# Nanobody design against an Aequorivita DUF4488 protein

The target is a DUF4488 domain-containing protein from Aequorivita.

Target sequence: MKHVLVVLMLLPLFSFAQKIDQNYFIGKWVAEAKGEGKIEVGFITFTEDGFAFMELDGQILGGKEFITLKEEKASLTYEVNTDAEPIKIDFILTVLSTQEQRSLSCIAKPIDDNTMWFTVNSEEIEITDFTDKNSIVLIKV

Starting nanobody, numbered sequentially along the chain: QVQLQESGGGLVQAGGSLRLSCAASGSIYGIIGMGWYRQAPGKQREFVAISLKDMEMDAGSVKGRFTISRDNAKNTVYLQMNSLEPEDTAVYYCNVLIGGQQYWGQGTQVTVSA

Co-folded model of the target and the binder:
């Protein structure tokens, strides 16, 4: 009766890889960059209702409605594909009057419950290993 | 091993235009963003604009007057500054985020006379 338990002990390893869903991303994440001079701090917020905010130097952009560089009303939404490896996160800017869209394709790899590798997806270079040379770390606040 | 070469600054009268450029070279794989900050005399460095590949952000103070653009093939970011005002007088710094590292240019002076 207890001779088939070895297979069940491997499930937690698979469950760790399969426990990441889009709820993992919900919240506010700080980006810290290192380099000459000062550490630059930015924030990305993922809301439960599917909107994103980006904050840089006290300027907050995004959400359900904001004014773009071209003085147009827009929304910033996000979509996460946790079935992709690495996990794909798309930020979609939609101009509300025309419904025209622009997107920023990103990839991520969770490190733990509050920390993930994050970078912009590149069509020219496929990233298979996240490092501090090709990506930034996001830390949940 | 990252070099940023800024150019395009100078003296201009109010209402005029300037175009800044910044070319990145060296160990530049994995550029996340390229952008501009500025520092006026006696003030802290402040964000101006950033290009995240296919998405742009700017500070509200320059909205409608400045346009950021990027040539990804040349790893070069541009700042087109129109309708310049004396309060735009500052040293403008290129900023490049590569992986977890920030890189700063040497700065280029922009002076807007009344």
């Amino acid at each position: 009766m207890k001779h088939v338990l070895v297979v069940l002990m491997l499930l937690p390893l698979f469950s760790f890889a399969q426990k990441i869903d889009q709820n993992y991303f919900i919240g506010k994440w700080v980006a810290e960059a290192k380099g000459e001079g000062k550490i630059e701090v930015g924030f990305i917020t993922f809301t439960e209702d599917g909107f994103a905010f980006m904050e840089l130097d006290g300027q907050i952009l995004g959400g359900k409605e904001f004014i773009t560089l071209k003085e147009e009303k827009a929304s910033l939404t996000y979509e996460v594909n946790t079935d992709a490896e690495p996990i794909k996160i798309d930020f979609i800017l939609t101009v509300l009057s025309t419904q025209e869209q622009r997107s920023l394709s990103c990839i991520a790899k969770p490190i733990d419950d509050n920390t993930m590798w994050f970078t912009v997806n590149s069509e020219e270079i496929e990233i298979t290993d996240f490092t501090d040379k090709n990506s930034i770390v996001l830390i949940k606040v | 091993q990252v070099q940023l070469q800024e150019s395009g600054g100078g003296l201009v009268q109010a209402g005029g235009s300037l175009r800044l450029s910044c070319a990145a070279s060296g160990s530049i794989y994995g550029i996340i963003g390229m952008g501009w900050y500025r520092q006026a005399p006696g003030k802290q460095r402040e964000f101006v604009a950033i290009s995240l590949k296919d998405m742009e952000m700017d500070a509200g103070s320059v909205k409608g007057r400045f346009t950021i653009s990027r040539d990804n093939a040349k790893n070069t970011v541009y700042l087109q500054m129109n309708s310049l005002e004396p309060e735009d007088t500052a040293v403008y710094y290129c900023n490049v985020l590569i992986g977890g590292q920030q890189y700063w240019g040497q700065g280029t002076q922009v002076t807007v006379s009344a």

All structures and effects on binding described here are computed from models of the interface, and none is measured.

## The CDR3 glycines

The first variant carries G99N in CDR3 and is predicted to weaken binding greatly. The nanobody's Gly99 lies lightly against the target from Asp132 to Ile136, while the asparagine variant cannot be placed with any confidence. The backbone may approach too closely here to leave room for a side chain. The starting design remains the current lead.

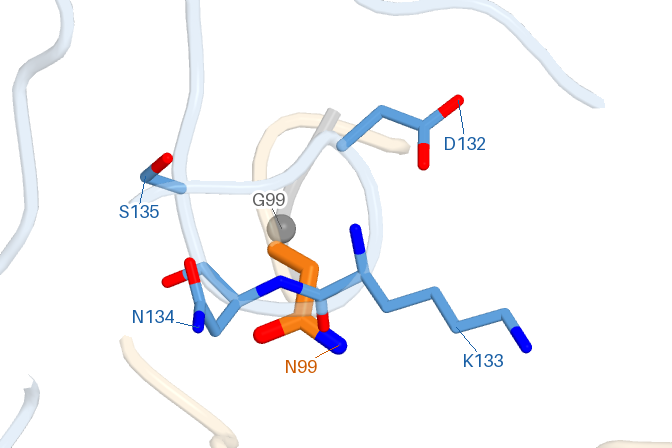
G99N, laid onto the earlier pose beside target Asp132 to Ser135, with the old side chain in gray, the new one in orange and target residues in blue. The close-ups each come from a single predicted structure, whose polar contacts are dashed; a bond that most other predictions lack is treated as absent in the text.

Pairing G99A with G100T is predicted to weaken binding. Gly100 originally forms backbone hydrogen bonds with the target's Lys34, Asp132 and Ser135. In a shifted pose, Thr100 bonds to the target's Lys38 and Ile39 instead, and Ala99 rests against its Asn134. New contacts appear, but the nanobody's Ile32 and Ile50 lose their hydrophobic partners, Ile136 and Leu56. Either mutation could be responsible, and neither is kept.

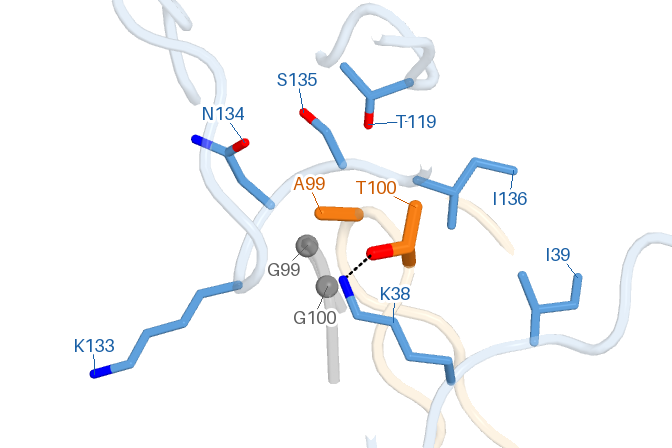
G99A and G100T near target Lys38, Ile39 and Lys133 to Ile136, with the old binder laid onto the new pose.

With G99K, predicted binding is far weaker. Glycine's light contact with the target's Asp132 to Ile136 again gives way to an uncertain placement. Lysine could in principle pair with Asp132, but nearby opposite charge is probably of little use if the side chain cannot fit.

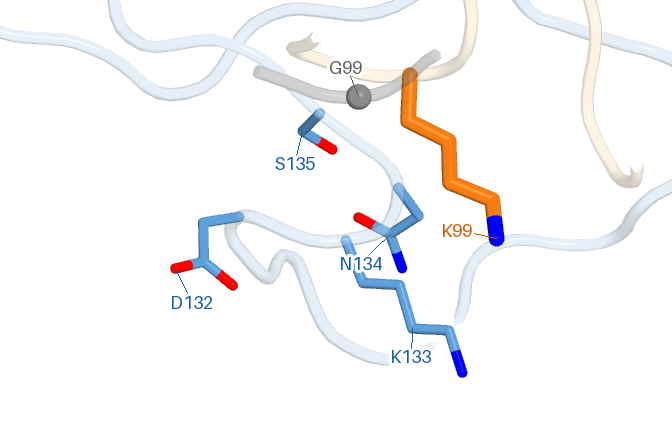
G99K beside target Asp132, Lys133, Asn134 and Ser135.

## CDR1 near the target's Thr119 and Asn134

G30S is predicted to strengthen binding. Gly30 has no consistent partner, whereas serine hydrogen-bonds to the target's Thr119 and sits against its Asn134. The neighboring Tyr29 also gains contact with the target's Lys133. A small hydroxyl side chain plausibly suits this polar spot, and giving up glycine may steady the loop. This variant becomes the current lead.

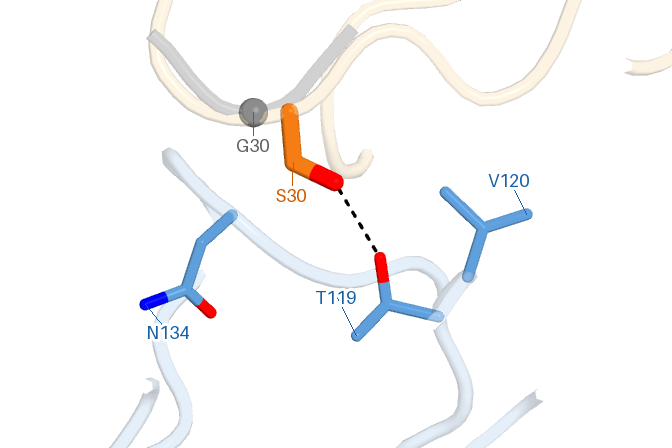
G30S with target Thr119, Val120 and Asn134.

Further along CDR1, I32L is predicted to weaken binding. Isoleucine touches the target's Thr119 and Ile136, and leucine keeps only Ile136. The nanobody's Leu97 also loses contact with Ile136, although its Tyr37 gains a hydrogen bond to the target's Glu40. The two side chains are isomers, so the position of the branch probably matters. Ile32 stays.

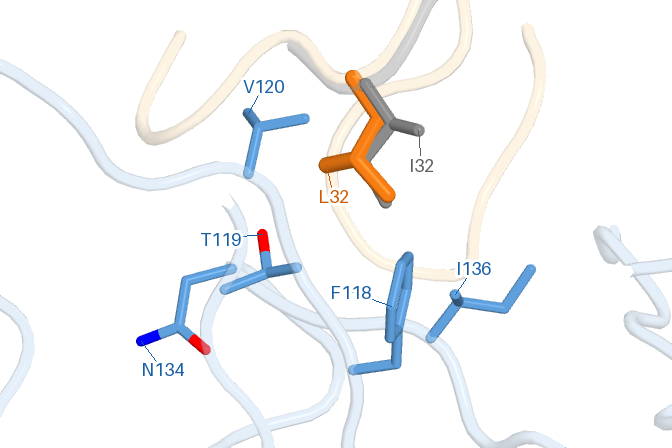
I32L among target Phe118, Thr119, Val120, Asn134 and Ile136.

## CDR2 and the length of CDR3

M57L in CDR2 together with Q102S in CDR3 is predicted to strengthen binding. Met57 lies against the target's Leu56, Gln59 and Leu61, while Leu57 meets a wholly hydrophobic group of Leu61, Phe66 and Leu93. Ser102 keeps glutamine's backbone bond to the target's Lys34, gives up its other contacts, and hydrogen-bonds to the target's Glu40, as the nanobody's Trp104 now does too. Either better burial or the new polar bonds could explain the gain. Both mutations pass into the current lead.

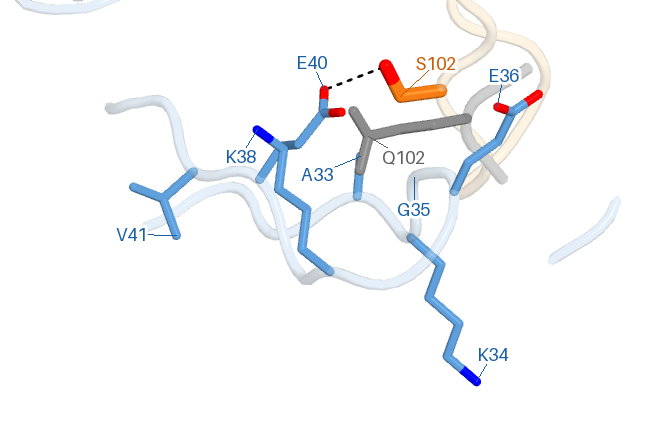
Q102S with target Ala33, Lys34, Lys38, Glu40 and Val41.

A variant combining L52A and G99Y is predicted to weaken binding sharply. In the current lead, Leu52 rests against the target's Met54 and Leu104, and Gly99 skims its Asp132 to Ile136. The variant has no reliable placement. Removing hydrophobic bulk from CDR2 and crowding CDR3 are both plausible causes, and they cannot be separated here.

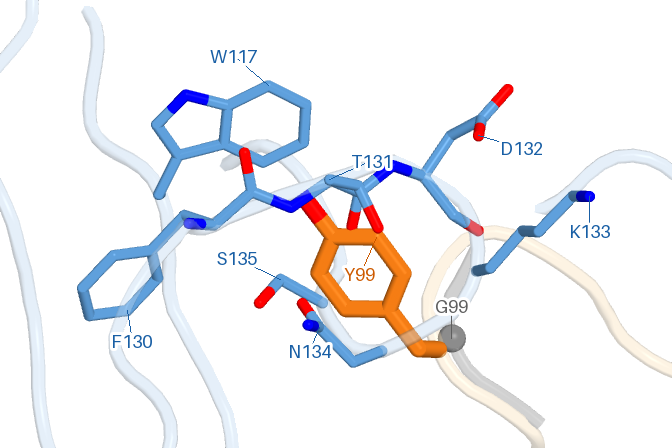
G99Y, laid onto the earlier pose near target Trp117 and Phe130 to Ser135.

G100Y alone brings a large predicted loss of binding. Tyrosine lies against the target's Thr119, Asn134, Ser135 and Ile136, but glycine's backbone bonds to Lys34, Asp132 and Ser135 disappear. The pose shifts, and the nanobody's Ser30, Ile50 and Lys63 lose contacts. The ring seems to find room only by displacing the loop.

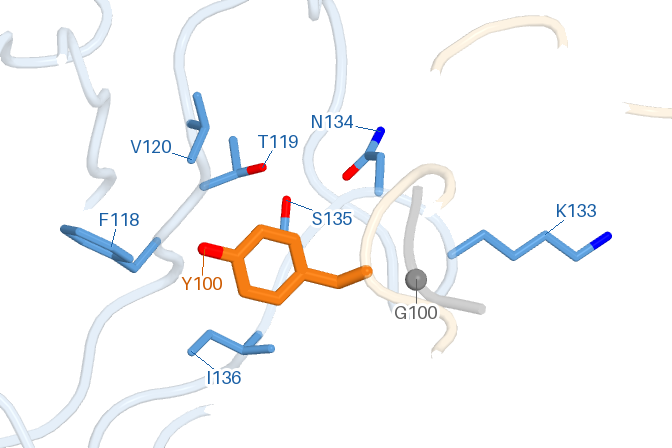
G100Y near target Thr119 and Lys133 to Ile136, with the old binder laid onto the new pose.

S102N is predicted to weaken binding. Asparagine preserves the backbone bond to the target's Lys34 and touches its Ala33, but loses serine's hydrogen bond to Glu40. A short hydroxyl apparently suits this site better than an amide. That hints at a role for Ser102 in the earlier paired gain, without establishing its share.

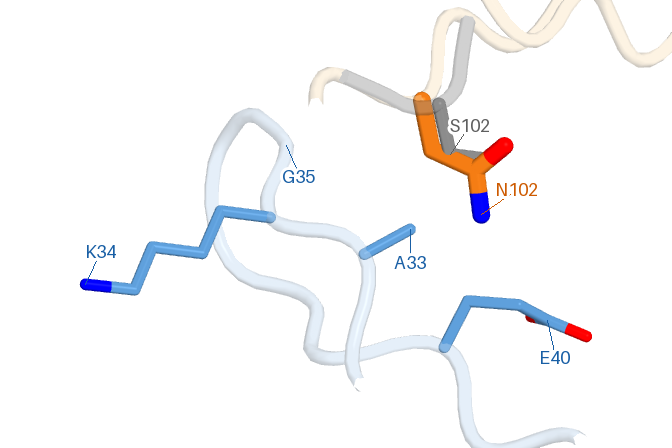
S102N with target Ala33, Lys34, Gly35 and Glu40.

Together, D58Q and G100Q leave predicted binding about the same. In CDR2, Asp58 hydrogen-bonds to the target's Thr68 and Leu69, while Gln58 only rests against Leu69. Gln100 retains glycine's backbone bonds and adds side-chain bonds to the backbone of the target's Glu32 and Val137. A loss and a gain may cancel. Position 100 can evidently hold a flexible side chain without losing its backbone pairing, but the current lead is unchanged.

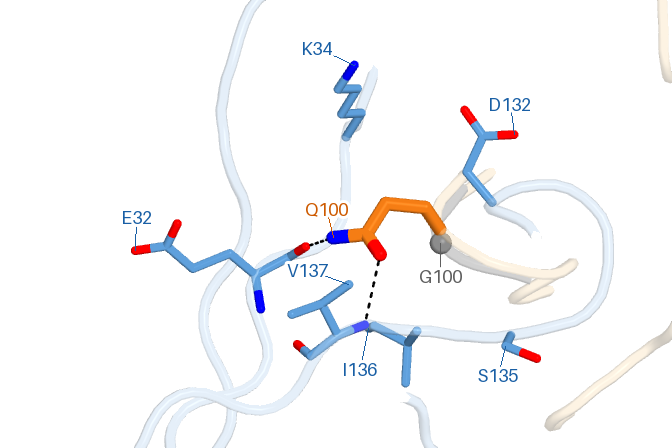
G100Q with target Glu32, Lys34, Asp132 and Ser135 to Val137.

For G99E, the prediction is weaker binding. Glutamate presses on the target's Lys133 and Asn134, which glycine only brushes, but the nanobody's Gly100 loses its bond to Asp132, and Ser30 and Ile50 lose contacts too. Every variant that replaces Gly99 has fared worse, whatever the charge, which points to limited space or a backbone shape that favors glycine.

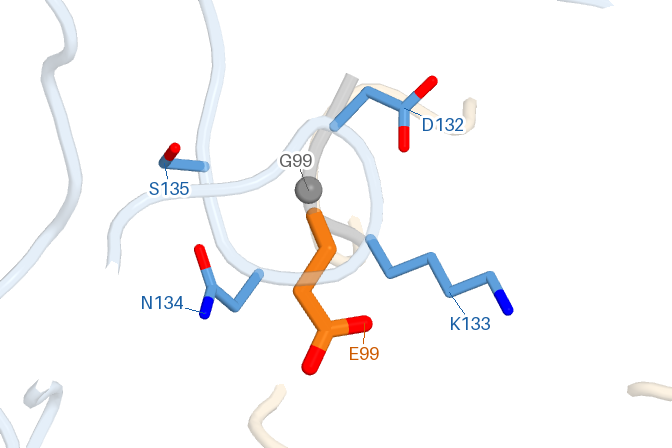
G99E beside target Asp132, Lys133, Asn134 and Ser135.

Q101E makes no appreciable difference to predicted binding. Glutamine grazes the target's Lys34, and glutamate grazes Ala33 and Lys34 without forming a salt bridge. This side chain probably contributes little, and the current lead keeps Gln101.

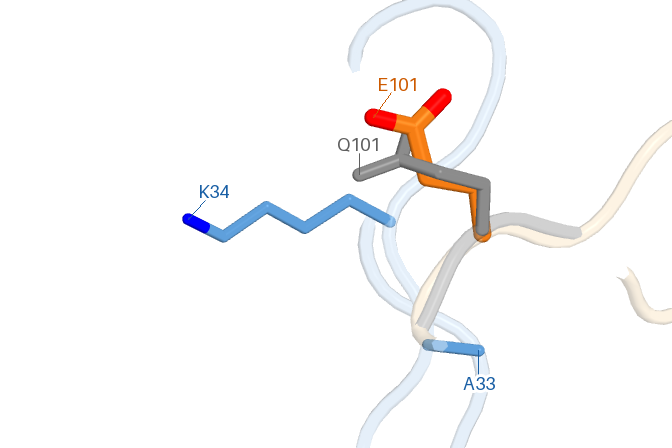
Q101E near target Ala33 and Lys34.

## Hydrophobic contacts around the three loops

I31Y in CDR1 with L52I in CDR2 is predicted to weaken binding substantially. Ile31 makes slight contact with the target's Val120, while Tyr31 finds no lasting partner. Ile52 keeps leucine's contact with the target's Leu104 but misses Met54, and the nanobody's Ile50 and Met55 lose Leu56 and Leu93. The CDR2 losses suggest a disturbed hydrophobic fit, though the tyrosine may share the blame.

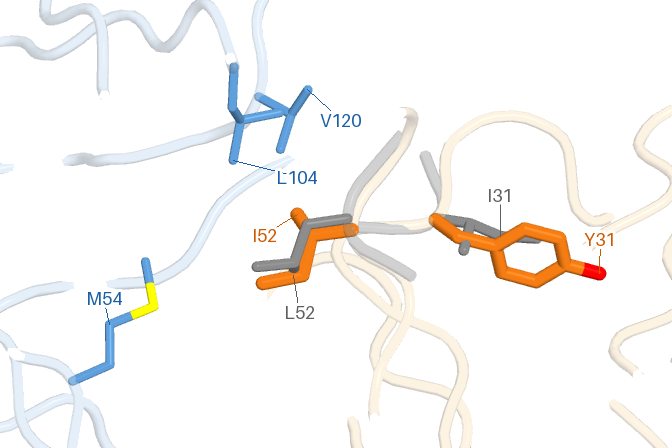
I31Y and L52I with target Met54, Leu104 and Val120.

Predicted binding holds roughly level with S30Y and D58W. Ser30 touches the target's Asn134, and tyrosine extends to Ile125 and Ile127 while bonding to the backbone of Val120 and Ser122. Trp58 leans on the target's Leu69 but forfeits aspartate's hydrogen bonds, and Ile50 loses contact with the target's Leu56. Gains in CDR1 may offset losses in CDR2. Neither mutation is carried forward.

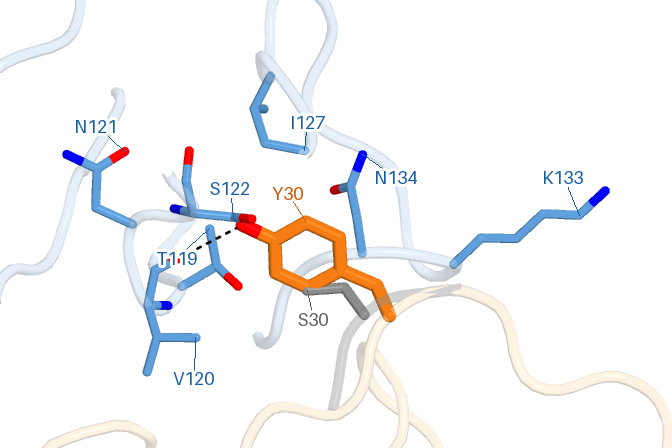
S30Y with target Thr119 to Ser122, Ile127 and Asn134.

Shortening a CDR2 side chain with I50V is predicted to weaken binding. Both residues touch the target's Leu56, and the visible loss is elsewhere, between the nanobody's Lys63 and the target's Glu71. Valine may fill the space less well, but the contacts do not clearly explain the result.

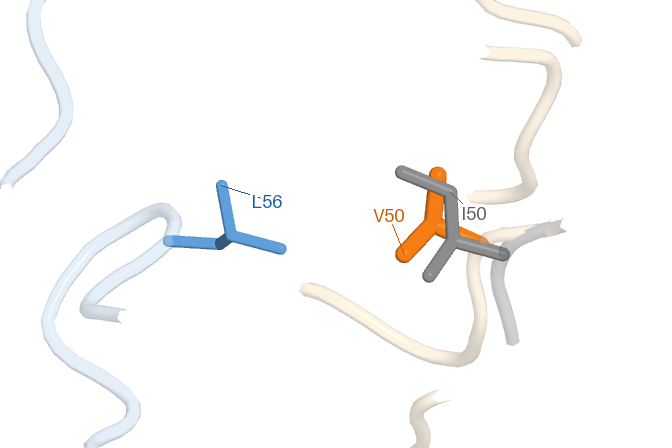
I50V beside target Leu56.

Y29G in CDR1 plus L97Y in CDR3 is predicted to weaken binding severely. Glycine gives up Tyr29's contact with the target's Lys133. Leu97 lightly touches the target's Ala33 and Ile136, whereas tyrosine sits against Ala33 alone, and the nanobody's Lys63 again loses Glu71. A looser CDR1 or a crowded CDR3 could be responsible, and both mutations are dropped.

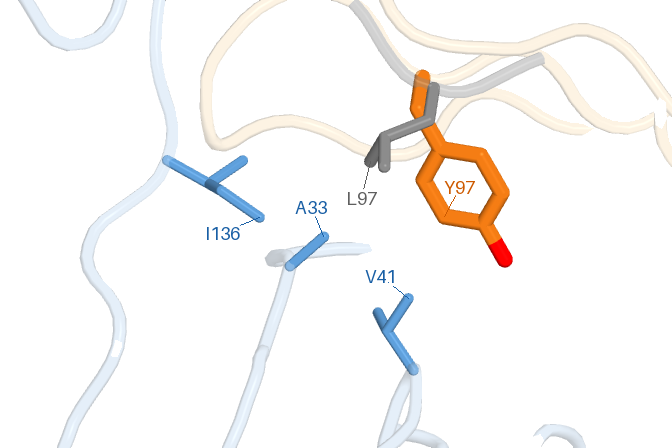
L97Y with target Ala33, Val41 and Ile136.

## The complete interface

The best design overall carries G30S, M57L and Q102S. Its interface is modelled with confidence, and it is predicted to bind much more strongly than the starting nanobody.

Final sequence: QVQLQESGGGLVQAGGSLRLSCAASGSIYSIIGMGWYRQAPGKQREFVAISLKDMELDAGSVKGRFTISRDNAKNTVYLQMNSLEPEDTAVYYCNVLIGGQSYWGQGTQVTVSA

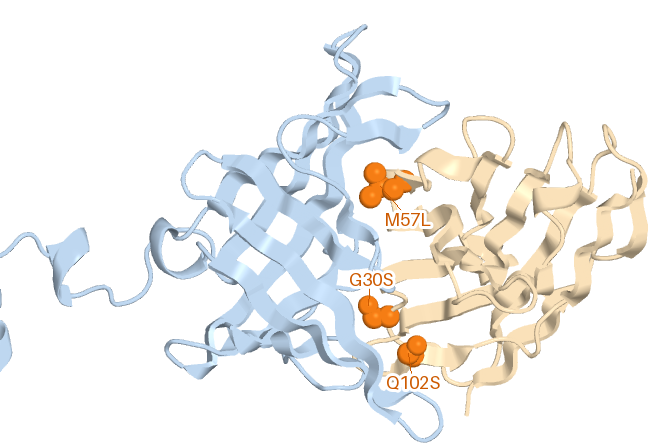
The whole final complex, with the target in pale blue, the nanobody in pale orange and side chains that differ from the start as orange spheres.

The predictions favor a closely fitted hydrophobic CDR2. The nanobody's Ile50, Leu52, Met55 and Leu57, with framework Phe47, cover a target surface that includes Met54, Leu56, Leu61, Phe66, Phe91, Leu93 and Leu104. Alongside, Glu56 forms a salt bridge with the target's Arg102, and Asp58 bonds to its Thr68 and Leu69. Several of these residues are never varied, and Leu52, Leu57 and Asp58 are varied only in pairs, so their individual roles are inferred from structure.

In CDR3, the predictions favor glycine at 99, a residue at 100 that preserves backbone pairing with the target's Lys34, Asp132 and Ser135, and serine at 102 to reach its Glu40. In CDR1, they favor serine over glycine at 30, although its bond to the target's Thr119 is absent from the final model. They also support keeping Ile32 against the target's Ile136 and, less certainly, Tyr29 against its Lys133.

The changes to avoid are any of the side chains tried at 99, a bulky ring at 100, asparagine at 102, and seemingly conservative swaps at 32 and 50. Against this target, added contacts are not predicted to help when they come at the expense of CDR3's backbone bonds or CDR2's hydrophobic fit.